User: The target is nitrogen regulatory protein P-II from Clostridia.

Target sequence: MDMNLMLIIVQENDAESLASAFKRSQIQATRIDAKGLVSSRKLNVFLVGTERTDEVLQLVSSNCKERAMEIEDQEYNGHMFVDVQKTIVIGGATIFILGEARLMKVKGGCCGD

Starting minibinder sequence: MSASERLREYLEALARAVEQGDEAQAIRQMKKLIQFALSEFFGDPFEVEIDPDSPTAEDILEALRAIA

Predicted starting complex, target first:
């Protein structure tokens, strides 16, 4: 059974859903905030060290899919702002599976693997 | 230096810090690793704030110790 260190990057919109899913499955995950210095994009990074890699991947897939979302917005029609409904695409996740984590489990071995 | 080689250096530095019990260095290396990974994938420099005295830092250390 191999431990993997995973970095899971999601939009803020999905972070609470994913955190709740990890909690319900008793998967320890650490949530770290990240902000783009140029884009001001806000992302959440989940750090997960686990033997249950396939379960983590399924939870991410289930909670962080790209999907359409309807929102209400305002558009200027030349005279006044009017409420409109439009569809945007949200979600998605980027996952790094850091293979070096399996090497860190070898106690008593050479440093730096 | 290529992105793959740089990432490997961050991972090796992280592993060394965890094995040595150097908590401050482990947090610094984890921060650098995350910032590097985000900048390479998203093409934008990212800032990650991990206060070494925070509950977040302690959680990171617990996770790293669990896989070591």
């Amino acid at each position: 059974m191999d431990m993997n260190l995973m970095l899971i990057i999601v939009q803020e919109n999905d972070a609470e859903s994913l955190a709740s899913a990890f909690k319900r499955s008793q998967i320890q995950a650490t949530r770290i905030d990240a902000k783009g210095l140029v884009s001001s994009r806000k992302l959440n990074v989940f750090l997960v060290g686990t033997e249950r890699t396939d379960e983590v991947l399924q939870l991410v897939s289930s909670n962080c899919k790209e999907r359409a979302m309807e929102i209400e917005d305002q558009e200027y029609n030349g005279h006044m702002f009017v409420d409109v409904q439009k569809t945007i695409v949200i979600g998605g996740a980027t996952i790094f599976i850091l293979g070096e984590a399996r090497l860190m489990k070898v106690k008593g071995g050479c440093c730096g693997d | 230096m290529s992105a793959s080689e740089r990432l490997r250096e961050y991972l090796e530095a992280l592993a060394r810090a965890v094995e040595q019990g150097d908590e401050a260095q482990a947090i610094r290396q984890m921060k650098k690793l995350i910032q590097f990974a985000l900048s390479e994938f998203f093409g934008d420099p990212f800032e990650v704030e991990i206060d070494p005295d925070s509950p977040t830092a302690e959680d990171i250390l617990e996770a790293l110790r669990a896989i070591a």

Advisor: All structures and outcomes here are computed predictions, not laboratory measurements.

User: Predict the effect of L38R/F42W on complex formation.

Advisor: Complex formation is predicted to be strongly disfavoured, so the starting design remains the current lead. Binder Leu38 and Phe42 originally cover target Ile9, Leu43 and Val45, but the mutant cannot be placed reliably. A charge and a larger ring may suit this hydrophobic patch poorly, though their effects cannot be separated.

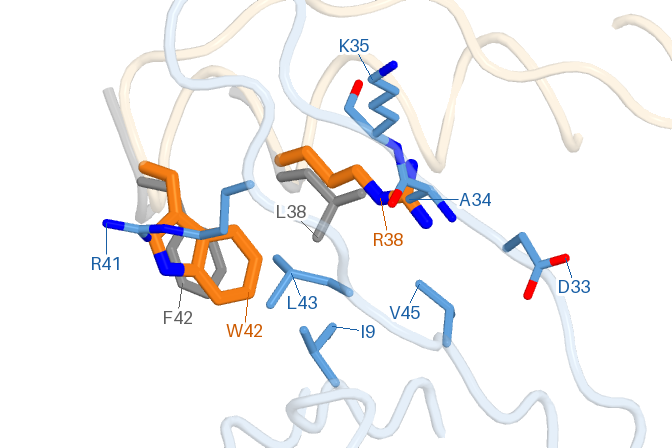
L38R/F42W is overlaid on the earlier pose near target Ile9, Leu43 and Val45, with old side chains gray, new ones orange and target residues blue. Only one of the repeated predictions is pictured each time, with dashes for its possible hydrogen bonds; a bond that most other predictions lack is treated as absent in the text.

User: Is the A63V mutant a weaker or stronger partner?

Advisor: Stronger, the prediction suggests, and it becomes the current lead. In the binder's third helix, Ala63 only grazes target Leu47, whereas valine packs against it. The two extra methyl groups probably fill a small hydrophobic gap.

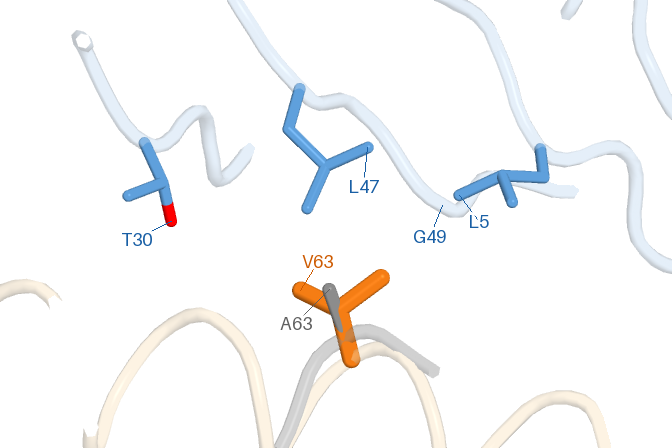
A63V is shown with target Leu5, Thr30, Leu47 and Gly49.

User: Indicate whether F46L raises, lowers or preserves binding.

Advisor: It lowers predicted binding sharply. On the binder's strand, Phe46 lies against target Ala34, Lys35, Gly36 and Leu43, while leucine merely brushes target Leu37. The binder shifts, and its Asp44 loses a hydrogen bond to the backbone of target Val38. A flat ring seems to anchor this region.

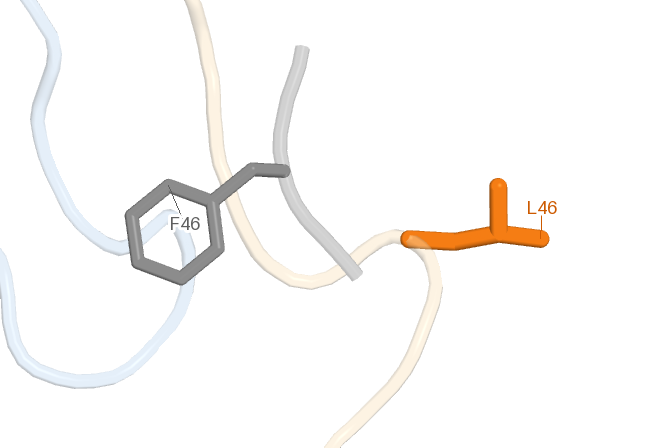
F46L is shown with the old binder overlaid on the new pose.

User: Does F46T strengthen binding?

Advisor: No, predicted binding gets weaker. Threonine only skims target Ala34 through Leu37 and misses Leu43, probably being too short to replace the ring's broad surface.

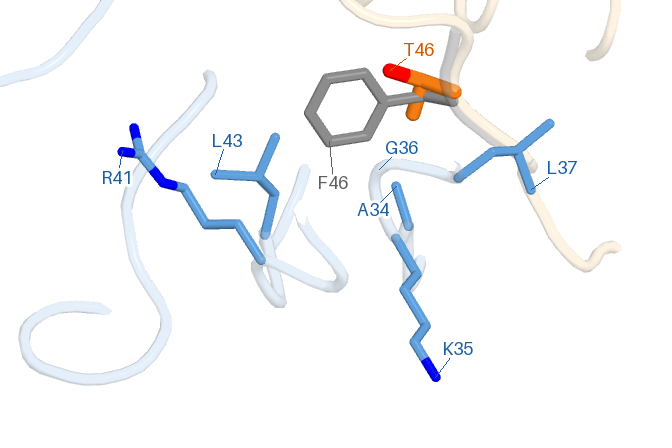
F46T is shown with target Ala34 through Leu37, Arg41 and Leu43.

User: What is expected of L7V/F42L for complex formation?

Advisor: It is predicted to be strongly disfavoured. In the binder's first helix, Leu7 rests on target Leu98 and Ala101, while valine scarcely reaches Leu98. In its second helix, Phe42 meets target Ile9, Arg41 and Leu43, while leucine just brushes Gly36 and Leu43. The binder also shifts. Thinner packing is a plausible cause, but neither edit is isolated.

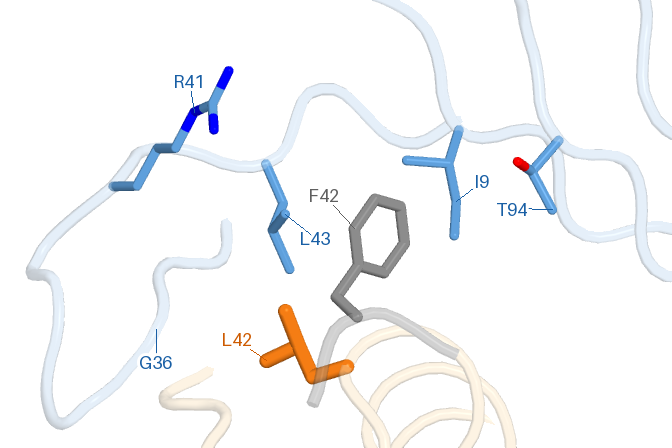
F42L is shown with target Ile9, Gly36, Arg41 and Leu43.

User: Does D44E/A66R make a weaker or stronger partner?

Advisor: A stronger one, as modelled, and both edits join A63V in the current lead. In the binder's loop, Asp44 already hydrogen-bonds to target Ser39 and the backbone of Val38 and Ser39. The longer glutamate keeps these bonds, adding one to the backbone of target Leu37 and a salt bridge with Arg41.

In the third helix, binder Ala66 has no steady contact, whereas arginine packs against target Met3 and hydrogen-bonds to Gln28 and the Gly49 backbone. Greater reach at either position could explain the gain.

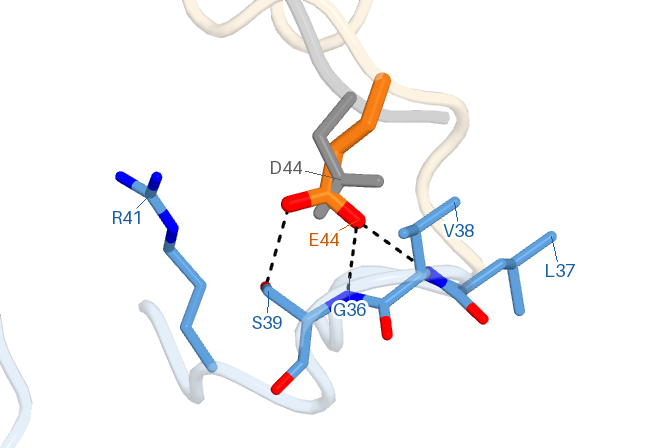
D44E is shown with target Gly36 through Ser39 and Arg41.

User: Does E47Q/D59E raise, lower or preserve binding?

Advisor: It preserves predicted binding, so the current lead stays. Binder residue 47 still touches target Leu37 and pairs with Lys35 through backbone atoms, which glutamine supplies equally well. Binder Glu59 keeps aspartate's contact with target Thr30 and adds a hydrogen bond, without evident benefit.

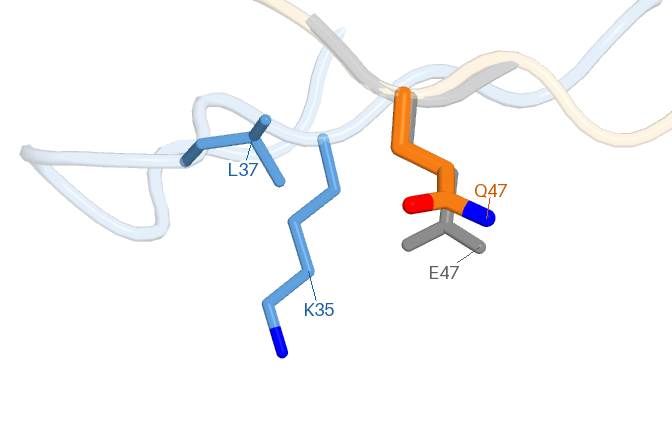
E47Q is shown with target Lys35 and Leu37.

User: Does E44T strengthen binding?

Advisor: No, binding is predicted to weaken. Binder Glu44's hydrogen bonds to the target loop and its salt bridge with target Arg41 vanish, leaving a faint contact with Val38. Threonine probably lacks the reach and charge this site favours.

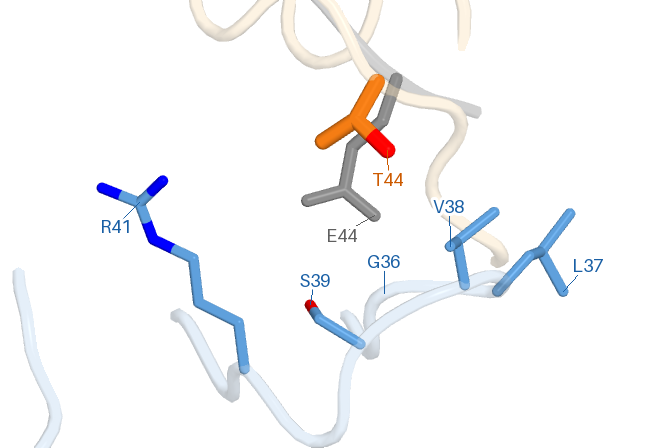
E44T is shown with target Gly36 through Ser39 and Arg41.

User: Predict how E62M affects complex formation.

Advisor: It is predicted to leave it unaffected, and the edit is not kept. Glu62, in the binder's third helix, hardly touches target Gln28, and methionine finds no steady partner, so little is lost or gained.

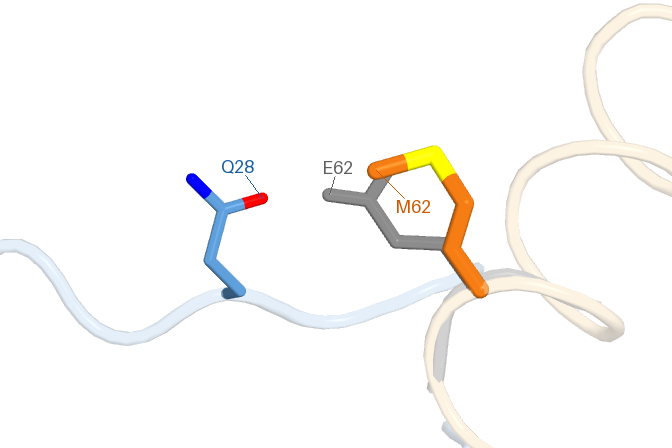
E62M is shown with target Gln28.

User: Is the A37W mutant a weaker or stronger partner?

Advisor: Weaker, by prediction. Ala37, in the binder's second helix, sits against target Phe96. Tryptophan also reaches target Ile9 and Thr94, but the pose moves and binder Phe46 loses contact with target Arg41. The bulky ring may disturb an already close fit.

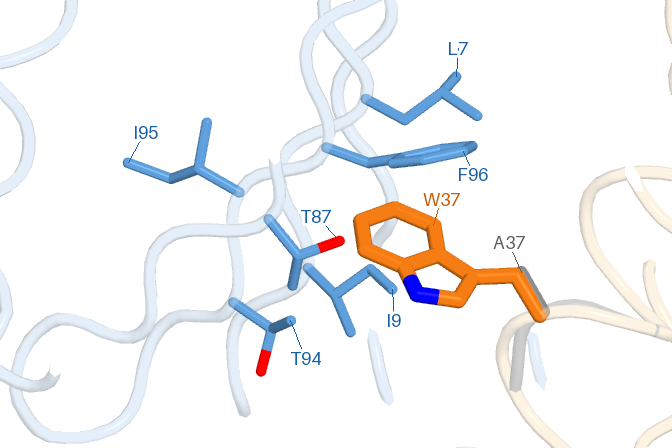
A37W is shown near target Ile9, Thr94 and Phe96, with the old binder overlaid on the new pose.

User: Indicate whether F41V/I67V raises, lowers or preserves binding.

Advisor: It raises predicted binding, and both edits enter the current lead. Binder Val41 keeps phenylalanine's contacts with target Thr94 and Phe96, while binder Val67 retains target Met3 and Leu5 and adds Gly49. Elsewhere, binder Leu33 and Phe42 gain contacts with target Leu98 and Arg41, respectively. Smaller side chains may let the two helices settle better, though neither edit can be credited alone.

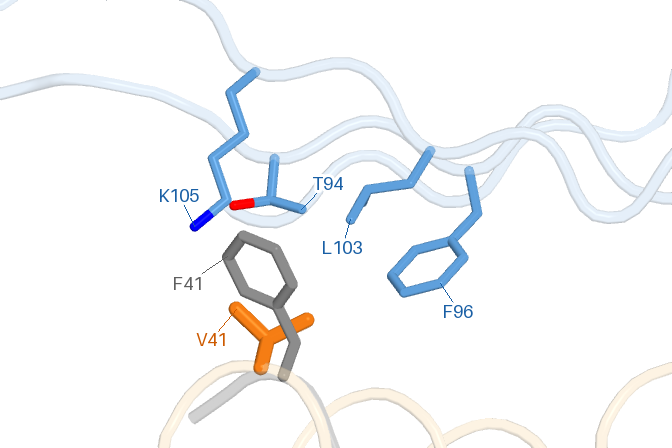
F41V is shown with target Thr94, Phe96, Leu103 and Lys105.

User: Does I60L strengthen binding?

Advisor: No, computed binding gets weaker. Ile60, in the binder's third helix, touches target Ile32 and Leu47. Leucine keeps only Leu47, although binder Ile50 picks up Ile32. The contacts do not clearly explain the drop; branching close to the backbone may fit better here.

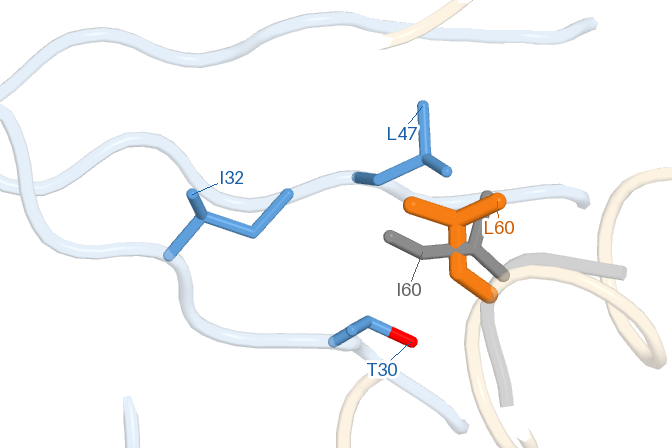
I60L is shown with target Thr30, Ile32 and Leu47.

User: What does S4T/F46Y do to complex formation?

Advisor: It is predicted to make little difference, and neither edit is kept. Binder Tyr46 covers target Ala34, Lys35, Gly36 and Leu43 as phenylalanine does, consistent with a preference for a ring. Binder Ser4 has no steady contact, and threonine only grazes target Ala101.

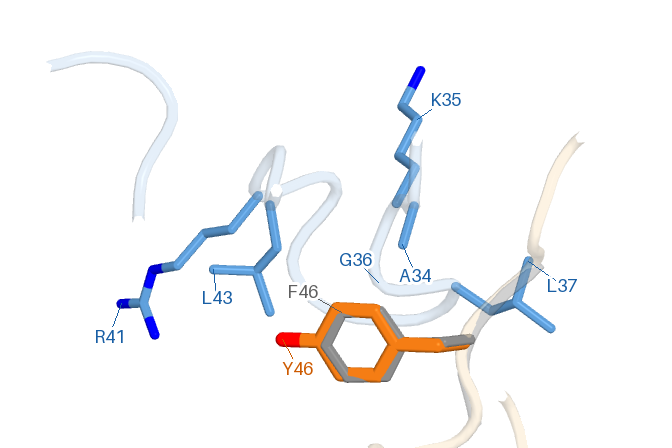
F46Y is shown with target Ala34, Lys35, Gly36 and Leu43.

User: Is the M1P/E47D mutant a weaker or stronger partner?

Advisor: Neither, as modelled, so the current lead stands. Binder residue 1 makes no lasting contact in either form. The shorter binder Asp47 loses its packing against target Leu37 but keeps the backbone bond with Lys35, suggesting that the packing is dispensable.

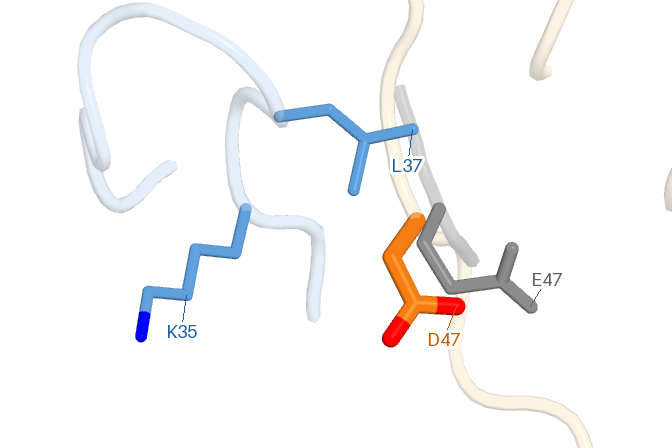
E47D is shown with target Lys35 and Leu37.

User: Does F42Q raise, lower or preserve binding?

Advisor: It is expected to preserve it, and is not adopted. Binder Gln42 gives up the ring's contact with target Ile9, but stays against Leu43 and hydrogen-bonds to Arg41. The polar bond may offset the lost packing.

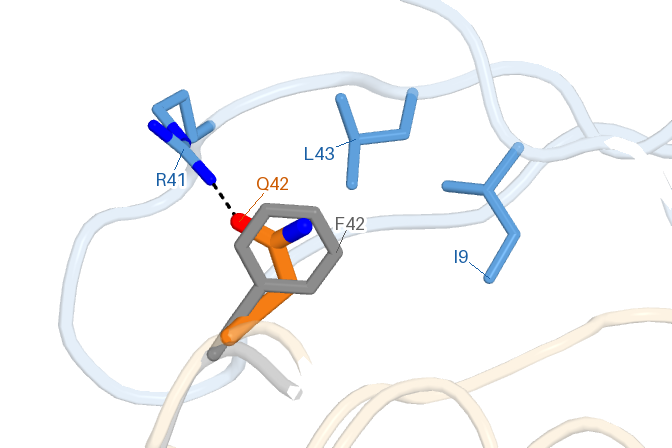
F42Q is shown with target Ile9, Arg41 and Leu43.

User: Does S4T alone strengthen binding?

Advisor: No, predicted binding stays about the same, and the current lead is unchanged. Neither serine nor threonine holds a steady target contact from this spot early in the binder's first helix.

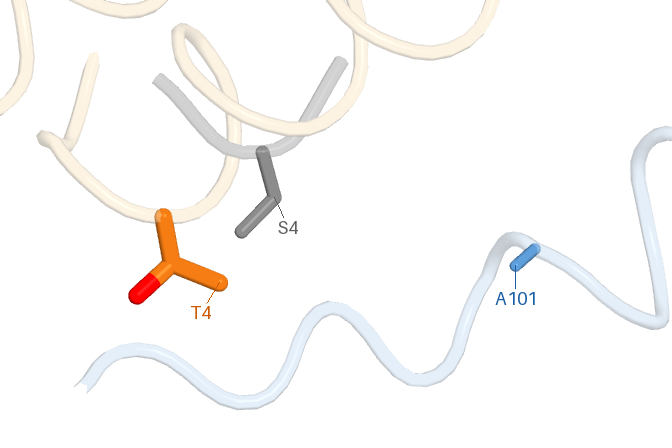
S4T is shown with target Ala101.

User: Predict the effect of K32E/I60V on complex formation.

Advisor: It is predicted to be essentially unaffected, so neither edit carries forward. Binder residue 32 has no stable target contact with either charge. Binder Val60 keeps target Leu47 and loses target Ile32, which binder Ile50 picks up. Leucine shows the same pattern yet fares worse, hinting that the branching shared by valine and isoleucine matters, though K32E clouds the comparison.

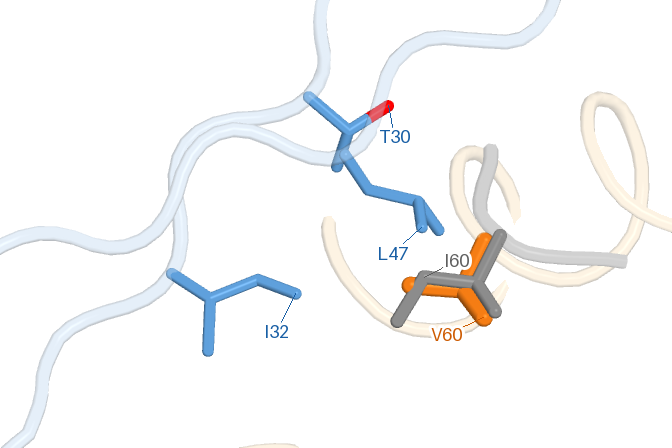
I60V is shown with target Thr30, Ile32 and Leu47.

User: Does F46Y alone make a weaker or stronger partner?

Advisor: Apparently neither, in the prediction, so binder Phe46 stays. Tyrosine again keeps the ring's contacts with target Ala34 through Gly36 and Leu43, and its hydroxyl brings no evident advantage.

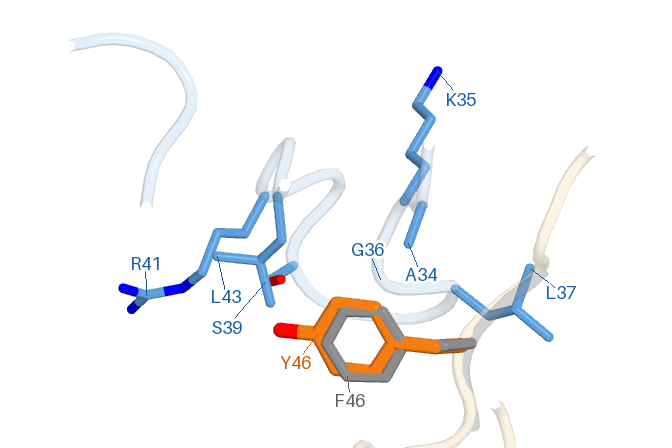
F46Y is shown with target Ala34 through Leu37, Ser39, Arg41 and Leu43.

User: Indicate whether F42Y/F46Y raises, lowers or preserves binding.

Advisor: It preserves modelled binding, leaving the current lead in place. Binder Tyr42 retains target Ile9, Arg41 and Leu43, and binder Tyr46 likewise keeps phenylalanine's partners. Both sites seem to have room for a hydroxyl.

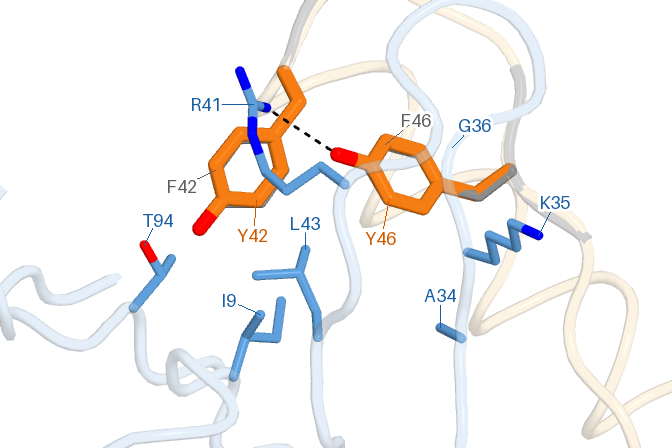
F42Y/F46Y is shown with target Ile9, Ala34 through Gly36, Arg41 and Leu43.

User: Which design is best overall?

Advisor: The one carrying F41V/D44E/A63V/A66R/I67V. It is predicted to bind far better than the starting design, with a confidently modelled interface.

Final sequence: MSASERLREYLEALARAVEQGDEAQAIRQMKKLIQFALSEVFGEPFEVEIDPDSPTAEDILEVLRRVA

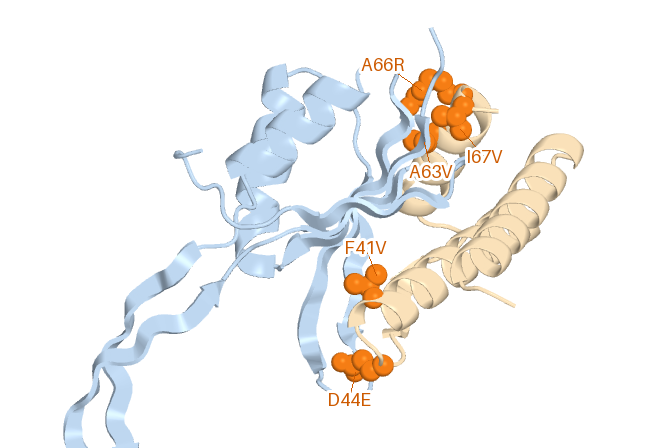
The final complex shows the target in pale blue and the binder in pale orange, with side chains that differ from the start as orange spheres.

User: What does this target want from a binder?

Advisor: The predictions favour closely fitting hydrophobic side chains over the target's strands. Binder Met30, Ile34 and Leu38 cover target Leu7, Ile9, Val45 and Leu47, while the compact binder Ala37 and Val41 meet target Phe96. In the third helix, they favour valine at 63 and isoleucine, or perhaps valine, at 60. Binder Val41, Arg66 and Val67 are supported only by paired edits.

Along target Ala34 to Ser39, they favour backbone pairing from binder residues 45 and 47, phenylalanine or tyrosine at 46, and glutamate at 44 to hydrogen-bond with the loop. Binder position 42 accepts phenylalanine, tyrosine or glutamine.

In the binder, the predictions argue against leucine or threonine at 46, threonine at 44, tryptophan at 37, leucine at 60, and the pairs L38R/F42W and L7V/F42L.